Mutating an antibody Fv against a Clp ATPase C-terminal domain-containing protein

The target, a Clp ATPase C-terminal domain-containing protein from Actinomycetes (possibly one domain of it): MRITLTVTDTARSWLADAGYDPVFGARPLRRLVQTAIGDPLTRELLAGTVRDGDNVLVDVTPNQHGLAVRKA

The starting antibody Fv: VH: QVQLVQSGAEVKKPGASVKVSCRASGYSFTNALFSWVRQAPGQGLEWMGWIIVSDGDIDYSQKLQGRVTMTTDTSTNTVYMELRTLQSDDTAVYYCARNPLGGRRRRGPSNKMVWGQGTTVTVSS VL: DVVMTQSPLSLPVTLGQPASISCRSSQSLLFILGIELLNWFQQGPGQSPRRLIYKASDRASGVPDRFSGSGSGTDFTLKISRVEAEDVGVYYCMQSRSDRYTFGGGTKVEIK

Backbone model:
Amino acid sequence: MRITLTVTDTARSWLADAGYDPVFGARPLRRLVQTAIGDPLTRELLAGTVRDGDNVLVDVTPNQHGLAVRKA
Amino acid sequence: QVQLVQSGAEVKKPGASVKVSCRASGYSFTNALFSWVRQAPGQGLEWMGWIIVSDGDIDYSQKLQGRVTMTTDTSTNTVYMELRTLQSDDTAVYYCARNPLGGRRRRGPSNKMVWGQGTTVTVSS
Amino acid sequence: DVVMTQSPLSLPVTLGQPASISCRSSQSLLFILGIELLNWFQQGPGQSPRRLIYKASDRASGVPDRFSGSGSGTDFTLKISRVEAEDVGVYYCMQSRSDRYTFGGGTKVEIK
Repeated sequence: MRITLTVTDTARSWLADAGYDPVFGARPLRRLVQTAIGDPLTRELLAGTVRDGDNVLVDVTPNQHGLAVRKA
Repeated sequence: QVQLVQSGAEVKKPGASVKVSCRASGYSFTNALFSWVRQAPGQGLEWMGWIIVSDGDIDYSQKLQGRVTMTTDTSTNTVYMELRTLQSDDTAVYYCARNPLGGRRRRGPSNKMVWGQGTTVTVSS
Repeated sequence: DVVMTQSPLSLPVTLGQPASISCRSSQSLLFILGIELLNWFQQGPGQSPRRLIYKASDRASGVPDRFSGSGSGTDFTLKISRVEAEDVGVYYCMQSRSDRYTFGGGTKVEIK
């Protein structure tokens, strides 16, 4: 499966804030990335809104509580 | 406002076990990673292990694997470190430290890494 | 385990002058998102440690801007632009790239 991810500057900033203490170590950071990006991406794949070969944008949700994954 | 208060000093004989407690006060116990770090007299810091409270995910230093057990008690907001089969070179100050996990406002006093006051464990024959 | 090597072991400094501490790791500390998993800690006499720097260069909350971290891969540096009396103590680097964290041996900073 080939999916191209583009992470916006605002999403990178959100991860840095949310990941202050998960950034403390590799395993916590991996968990943050899974929950903040991996899980939403999986939901879009299961829903069929993202498919193999798509370009996907990762950005902060409107309520700024997490990250959203959408087809670019 | 997060404080870590550790149990008092302990004197033990070789072969015994010690269990040090670290009680967190403040608002967010379960959304945290706790580390244990020790320091022998005149020596540097030695990492012993970490535990993530919410799911019990854990890792120990290779040197201490098999002799150390870390546990949590969410009803008392307490993290424990038990070290078994003590030897004289286990004499040290034992620290707990907390890293908050999660949340959007991760900067500020409540999102700061916090250390306990240390617990002196002396192992002598 | 990842071996962390600090130099110098002892660093006498004059108040108001800069100080620089080196830390080298046996393996790269670079991880995902371009993050360097290298931390710096300070321990004053008779005190618990505190974190100064994370991600190699980010200051922890409440840390004065005279402290700065730099470096990547295997070579890292902590600088104090102007040493103050309160900066006396032992400084440790620590890698958290591995699940099993390791500290450097420490650098004792003292006023000469």

Binder residues are marked HC (heavy chain) or LC (light chain) and numbered sequentially along each chain, not by an antibody scheme. Unmarked residues are the target's. All structures and binding effects here are computed, not measured.

The site is mainly two helical stretches, R12 to A18 and A26 to I37, and the loop between them. Initially, both chains surround F24 in that loop, LC CDR1 lays hydrophobic side chains against L29 and V33, and binder aspartates pair with R27 and R31.

Step 1 changes M to D at HC position 113, I to L at LC position 35, and D to Y at LC position 58. Predicted binding improves, and all three mutations are kept. LC Y58, in CDR2, lies against A16 and D17, where aspartate made no lasting contact. LC L35 still meets L29, while HC D113 largely gives up methionine's contact with F24. The new aromatic surface may help, but the pose also shifts, and this step cannot assign credit.

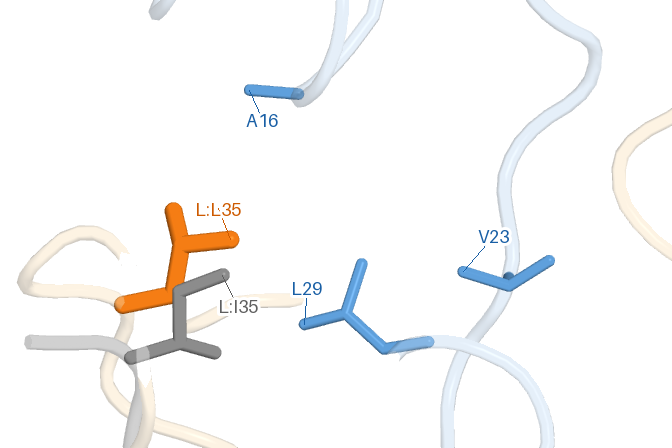
I to L at LC position 35 near A16, V23 and L29, with the old side chain gray, the new one orange and target residues blue. Dashes in these pictures mark polar contacts in a single prediction; the text counts only contacts that most of the models share.

Step 2, K to L at LC position 55, is predicted to make the Fv bind better and is carried forward. This CDR2 lysine hydrogen-bonded to the A16 backbone and touched V23; leucine simply rests on A16. Nearby, LC Y58 gains a hydrogen bond to S13. A nonpolar side chain plausibly suits alanine's methyl group and avoids the cost of partly burying a charge.

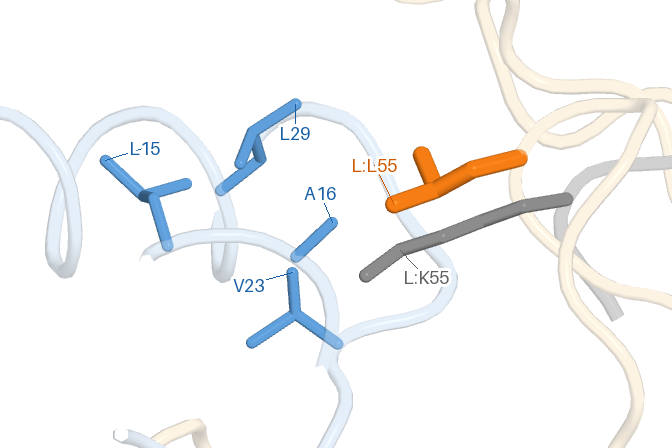
K to L at LC position 55, with L15, A16, V23 and L29.

Step 3 assesses Y to P at LC position 54; in the prediction, it falls far short of the best design so far and is dropped. This framework tyrosine hydrogen-bonds to D17 and the A16 backbone while contacting P22 and F24. Proline keeps none of this, so the likely cost is losing a side chain that spans helix and loop.

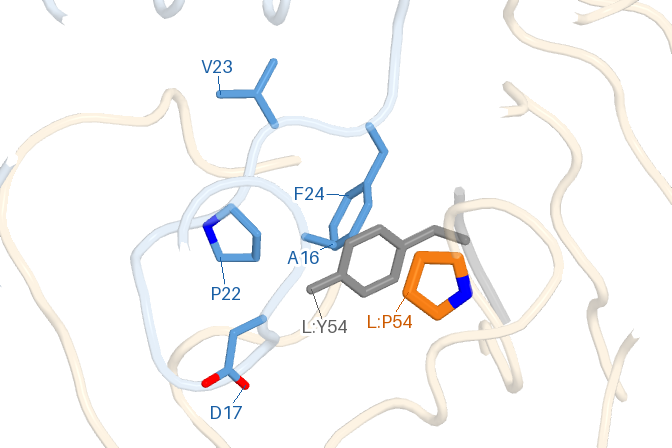
Y to P at LC position 54, with A16, D17, P22, V23 and F24.

Step 4 combines P to W at HC position 100, R to M at HC position 105, and S to G at LC position 96. A large impairment is predicted, and none is kept. Among these CDR3 residues, HC W100 stays on D21 but loses P22 and F24. HC M105 trades arginine's D17 salt bridge and hydrogen bonds for packing against W14 and A18. LC G96 lacks serine's bond to the F24 backbone. The pose shifts too, and any of these losses could contribute.

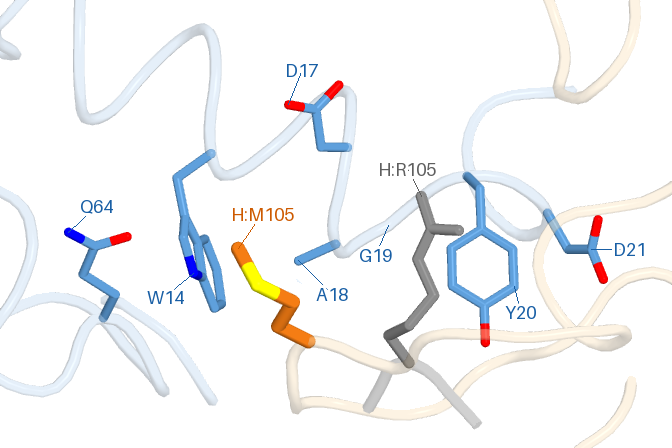
R to M at HC position 105, with W14, D17, A18, G19 and Y20.

Step 5 brings G to D at HC position 102, L to Y at LC position 33, and Y to H at LC position 58. Together they greatly weaken modelled binding and are discarded. HC D102 loses glycine's glancing approach to the target loop. LC Y33 reaches further than leucine, adding V7 and I37, while LC H58 keeps A16 but loses S13 and D17. Extra contact at one position does not ensure a better design overall.

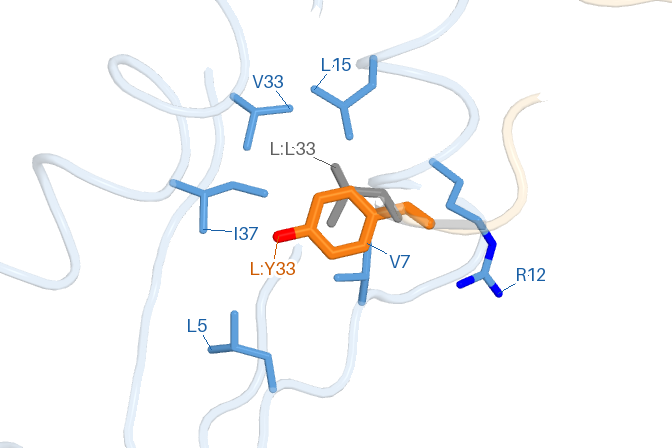
L to Y at LC position 33, with V7, R12, L15, V33 and I37.

After step 6, N to I at HC position 111, computed binding improves, and the mutation stays. Both versions of this CDR3 residue sit against D21, so the direct contact does not explain the gain. Elsewhere, HC L33 meets P28, HC L101 moves from P28 to R31, and a backbone hydrogen bond with D21 passes from HC G103 to HC R104. Branched isoleucine may favor a different CDR3 shape.

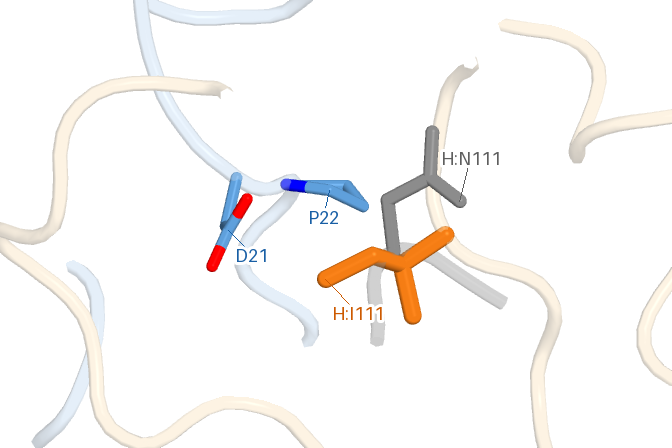
N to I at HC position 111, with D21 and P22.

Step 7, Y to N at LC position 58, is expected to make the Fv bind far worse, so tyrosine remains. Its ring covers S13, A16 and D17, and it hydrogen-bonds to S13; asparagine makes no stable contact. This helix face apparently rewards a long aromatic side chain, consistent with the combined mutations of steps 1 and 5.

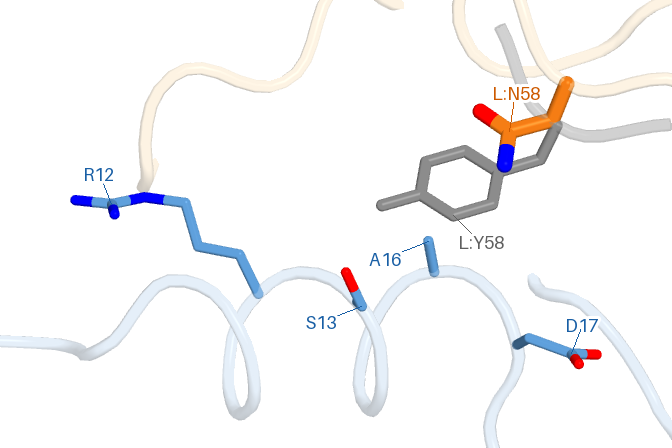
Y to N at LC position 58, with R12, S13, A16 and D17.

Step 8 tests R to H at HC position 105; the variant is predicted to underperform the best design so far and is set aside. Arginine now lies along W14 and Y20 and hydrogen-bonds to the backbones of G19 and H65. Histidine retains only Y20, probably because it lacks the reach and the spread of hydrogen-bond donors.

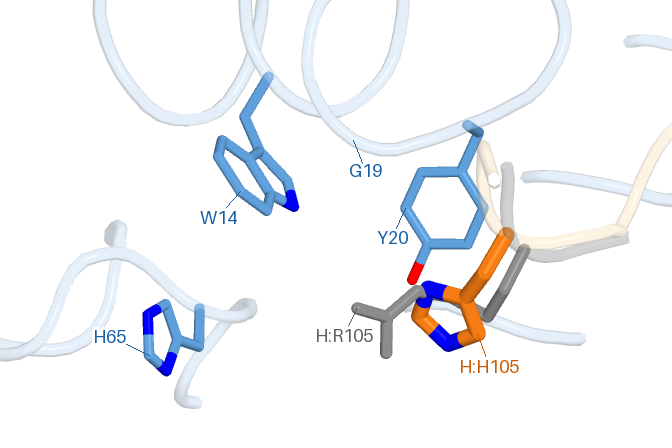
R to H at HC position 105, with W14, G19, Y20 and H65.

Step 9, L to I at LC position 33, is a predicted wash, and leucine stays. At this CDR1 position, isoleucine keeps V7, V33 and the backbone hydrogen bond to R12, exchanging I37 for L15. The hydrophobic patch seems to accept either isomer. HC L101 also leaves R31, and HC R104 loses its bond to D21, so those losses alone need not signal harm.

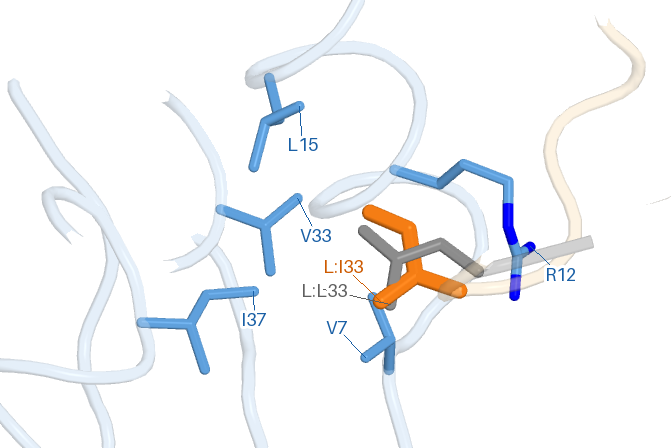
L to I at LC position 33, with V7, R12, L15, V33 and I37.

Step 10, R to P at HC position 106, sharply weakens predicted binding and is rejected. This CDR3 arginine contacts Y20, hydrogen-bonds to the D17 backbone, and pairs its own backbone with that of G19. Proline loses all of these. With no backbone NH and a restrictive ring, it may disturb the loop's shape as well as remove a useful side chain.

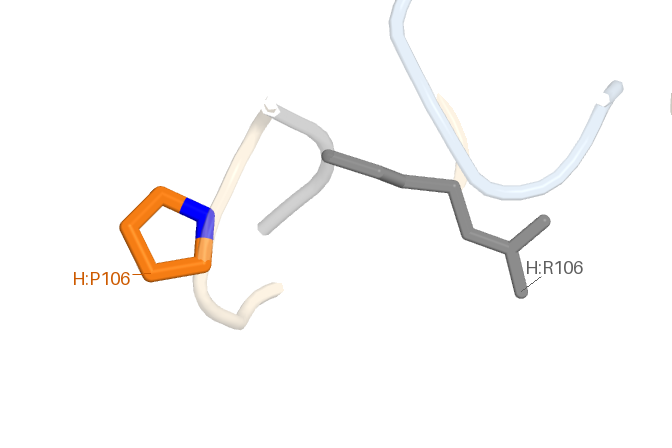
R to P at HC position 106, with the old binder laid onto the new pose.

With step 11, L to I at LC position 37, modelled binding deteriorates greatly, so leucine is retained. From CDR1 it touches G25, A26 and L29, whereas isoleucine reaches only G25. Branching closer to the backbone probably fits poorly where the target loop enters the helix. The swap tolerated in step 9 thus depends on its surroundings.

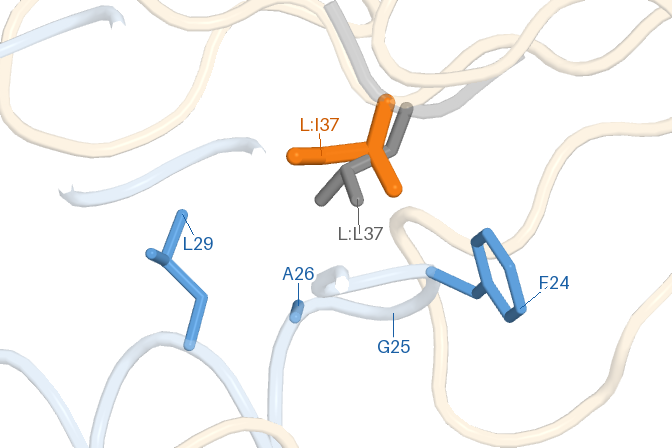
L to I at LC position 37, with F24, G25, A26 and L29.

Step 12 changes D to E at HC position 57, N to E at HC position 99, and S to T at HC position 110. The set is predicted to make the Fv bind worse and is not kept. HC E57, in CDR2, keeps the R27 salt bridge and adds R31. HC E99 still touches F24, and HC T110 loses a faint contact with P22. A charge beside the nonpolar F24 ring may outweigh the new salt bridge, though no mutation is isolated.

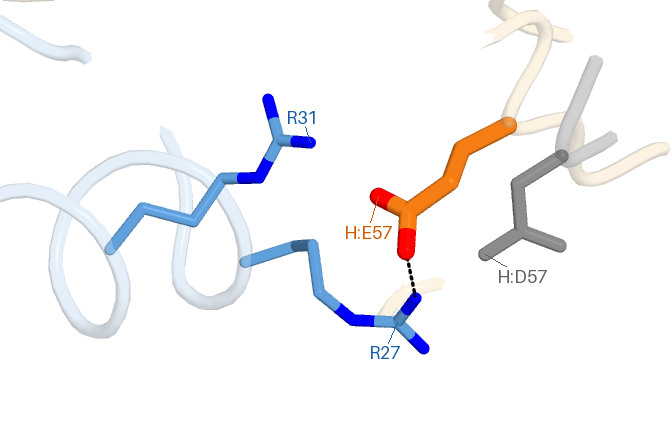
D to E at HC position 57, with R27 and R31.

Step 13 assesses I to Y at HC position 111; computed performance is far below the best design so far, and isoleucine stays. Tyrosine gives up D21 and only grazes P22. Since asparagine also does less well than isoleucine, this position may prefer a compact nonpolar side chain.

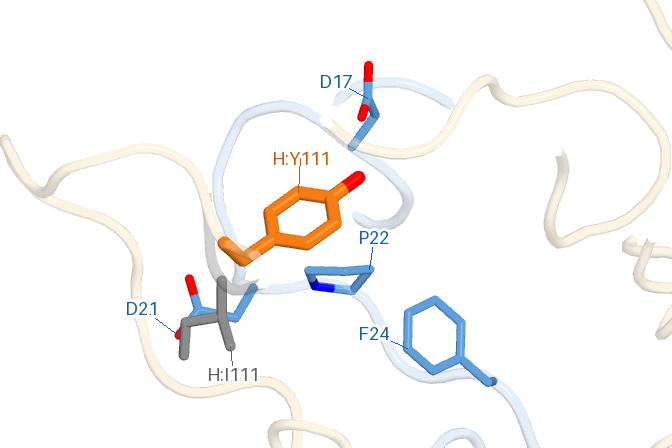
I to Y at HC position 111, with D17, D21, P22 and F24.

Step 14, L to K at LC position 33, gives a large predicted impairment and is discarded. The backbone hydrogen bond to R12 survives, but packing against V7, V33 and I37 disappears. Lysine's charge presumably favors water over this greasy patch, which accepts both leucine and isoleucine.

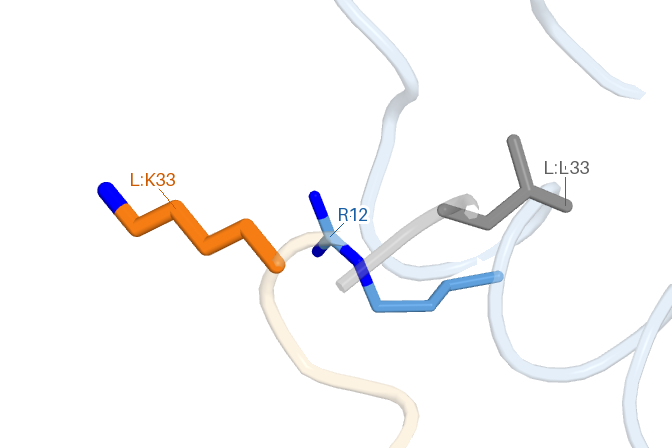
L to K at LC position 33 near R12, with the old binder laid onto the new pose.

Step 15, L to A at HC position 33, weakens computed binding and is not adopted. This CDR1 leucine rests against P28, which alanine's methyl group does not reach. Losing that small hydrophobic contact is the simplest explanation.

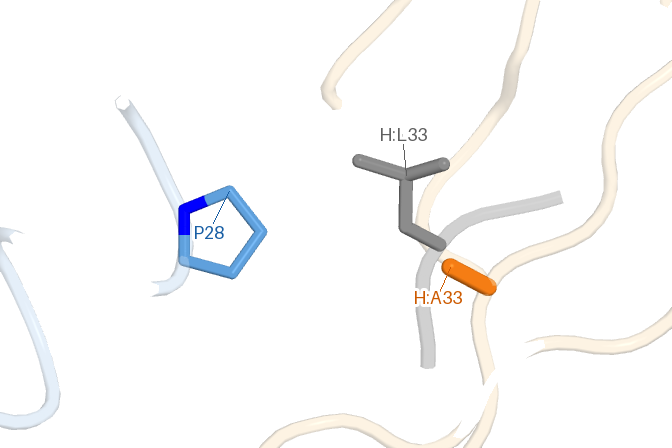
L to A at HC position 33, with P28.

Step 16 changes D to S at HC position 57, R to N at HC position 106, and L to S at LC position 35. Predicted binding deteriorates, and the set is dropped. HC S57 cannot form the R27 salt bridge, HC N106 loses D17, G19 and Y20, and LC S35 leaves R12 and merely brushes L29. Each smaller residue sheds contacts, but their shares of the loss cannot be separated.

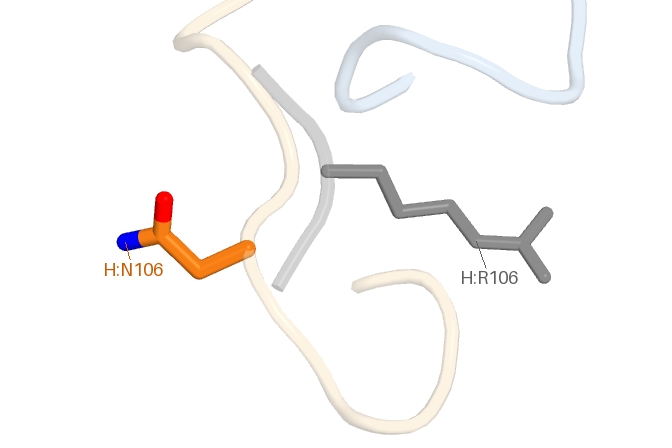
R to N at HC position 106, with the old binder laid onto the new pose.

The overall best design comes from step 6 and carries HC I111, HC D113, LC L35, LC L55 and LC Y58. It is predicted to be far better than the start, with a confidently modelled interface.

Its sequence: VH: QVQLVQSGAEVKKPGASVKVSCRASGYSFTNALFSWVRQAPGQGLEWMGWIIVSDGDIDYSQKLQGRVTMTTDTSTNTVYMELRTLQSDDTAVYYCARNPLGGRRRRGPSIKDVWGQGTTVTVSS VL: DVVMTQSPLSLPVTLGQPASISCRSSQSLLFILGLELLNWFQQGPGQSPRRLIYLASYRASGVPDRFSGSGSGTDFTLKISRVEAEDVGVYYCMQSRSDRYTFGGGTKVEIK

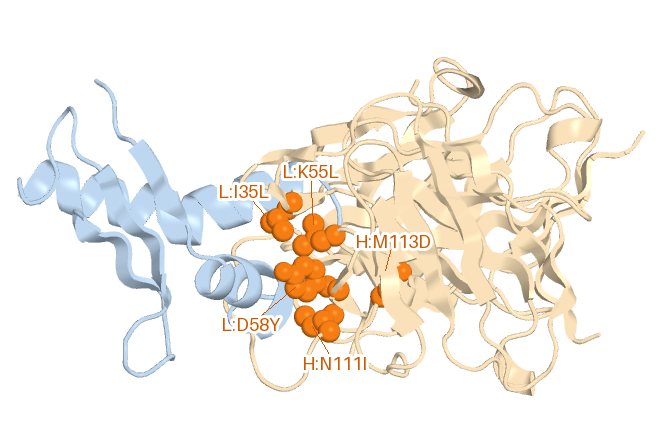
The final complex, with the target pale blue, the binder pale orange and side chains that differ from the start as orange spheres.

For this target, the predictions favor tyrosines at LC positions 54 and 58, combining packing and hydrogen bonds around A16 and D17, with leucine at LC position 55. The hydrophobic surface around L29 and V33 suits aliphatic residues: leucine or isoleucine at LC position 33, but leucine at LC position 37. Around G19 and Y20, the models prefer long hydrogen-bonding arginines at HC positions 105 and 106, with compact HC I111 beside D21. HC L33 covers P28, while HC D57 and LC D99 pair with R27, although neither acid is tested alone.

The predictions argue against proline at LC position 54 or HC position 106, lysine at LC position 33, and a bulky ring at HC position 111. They also disfavor shortening LC Y58, HC R105 or HC L33, whose reach appears to keep them in contact with the target.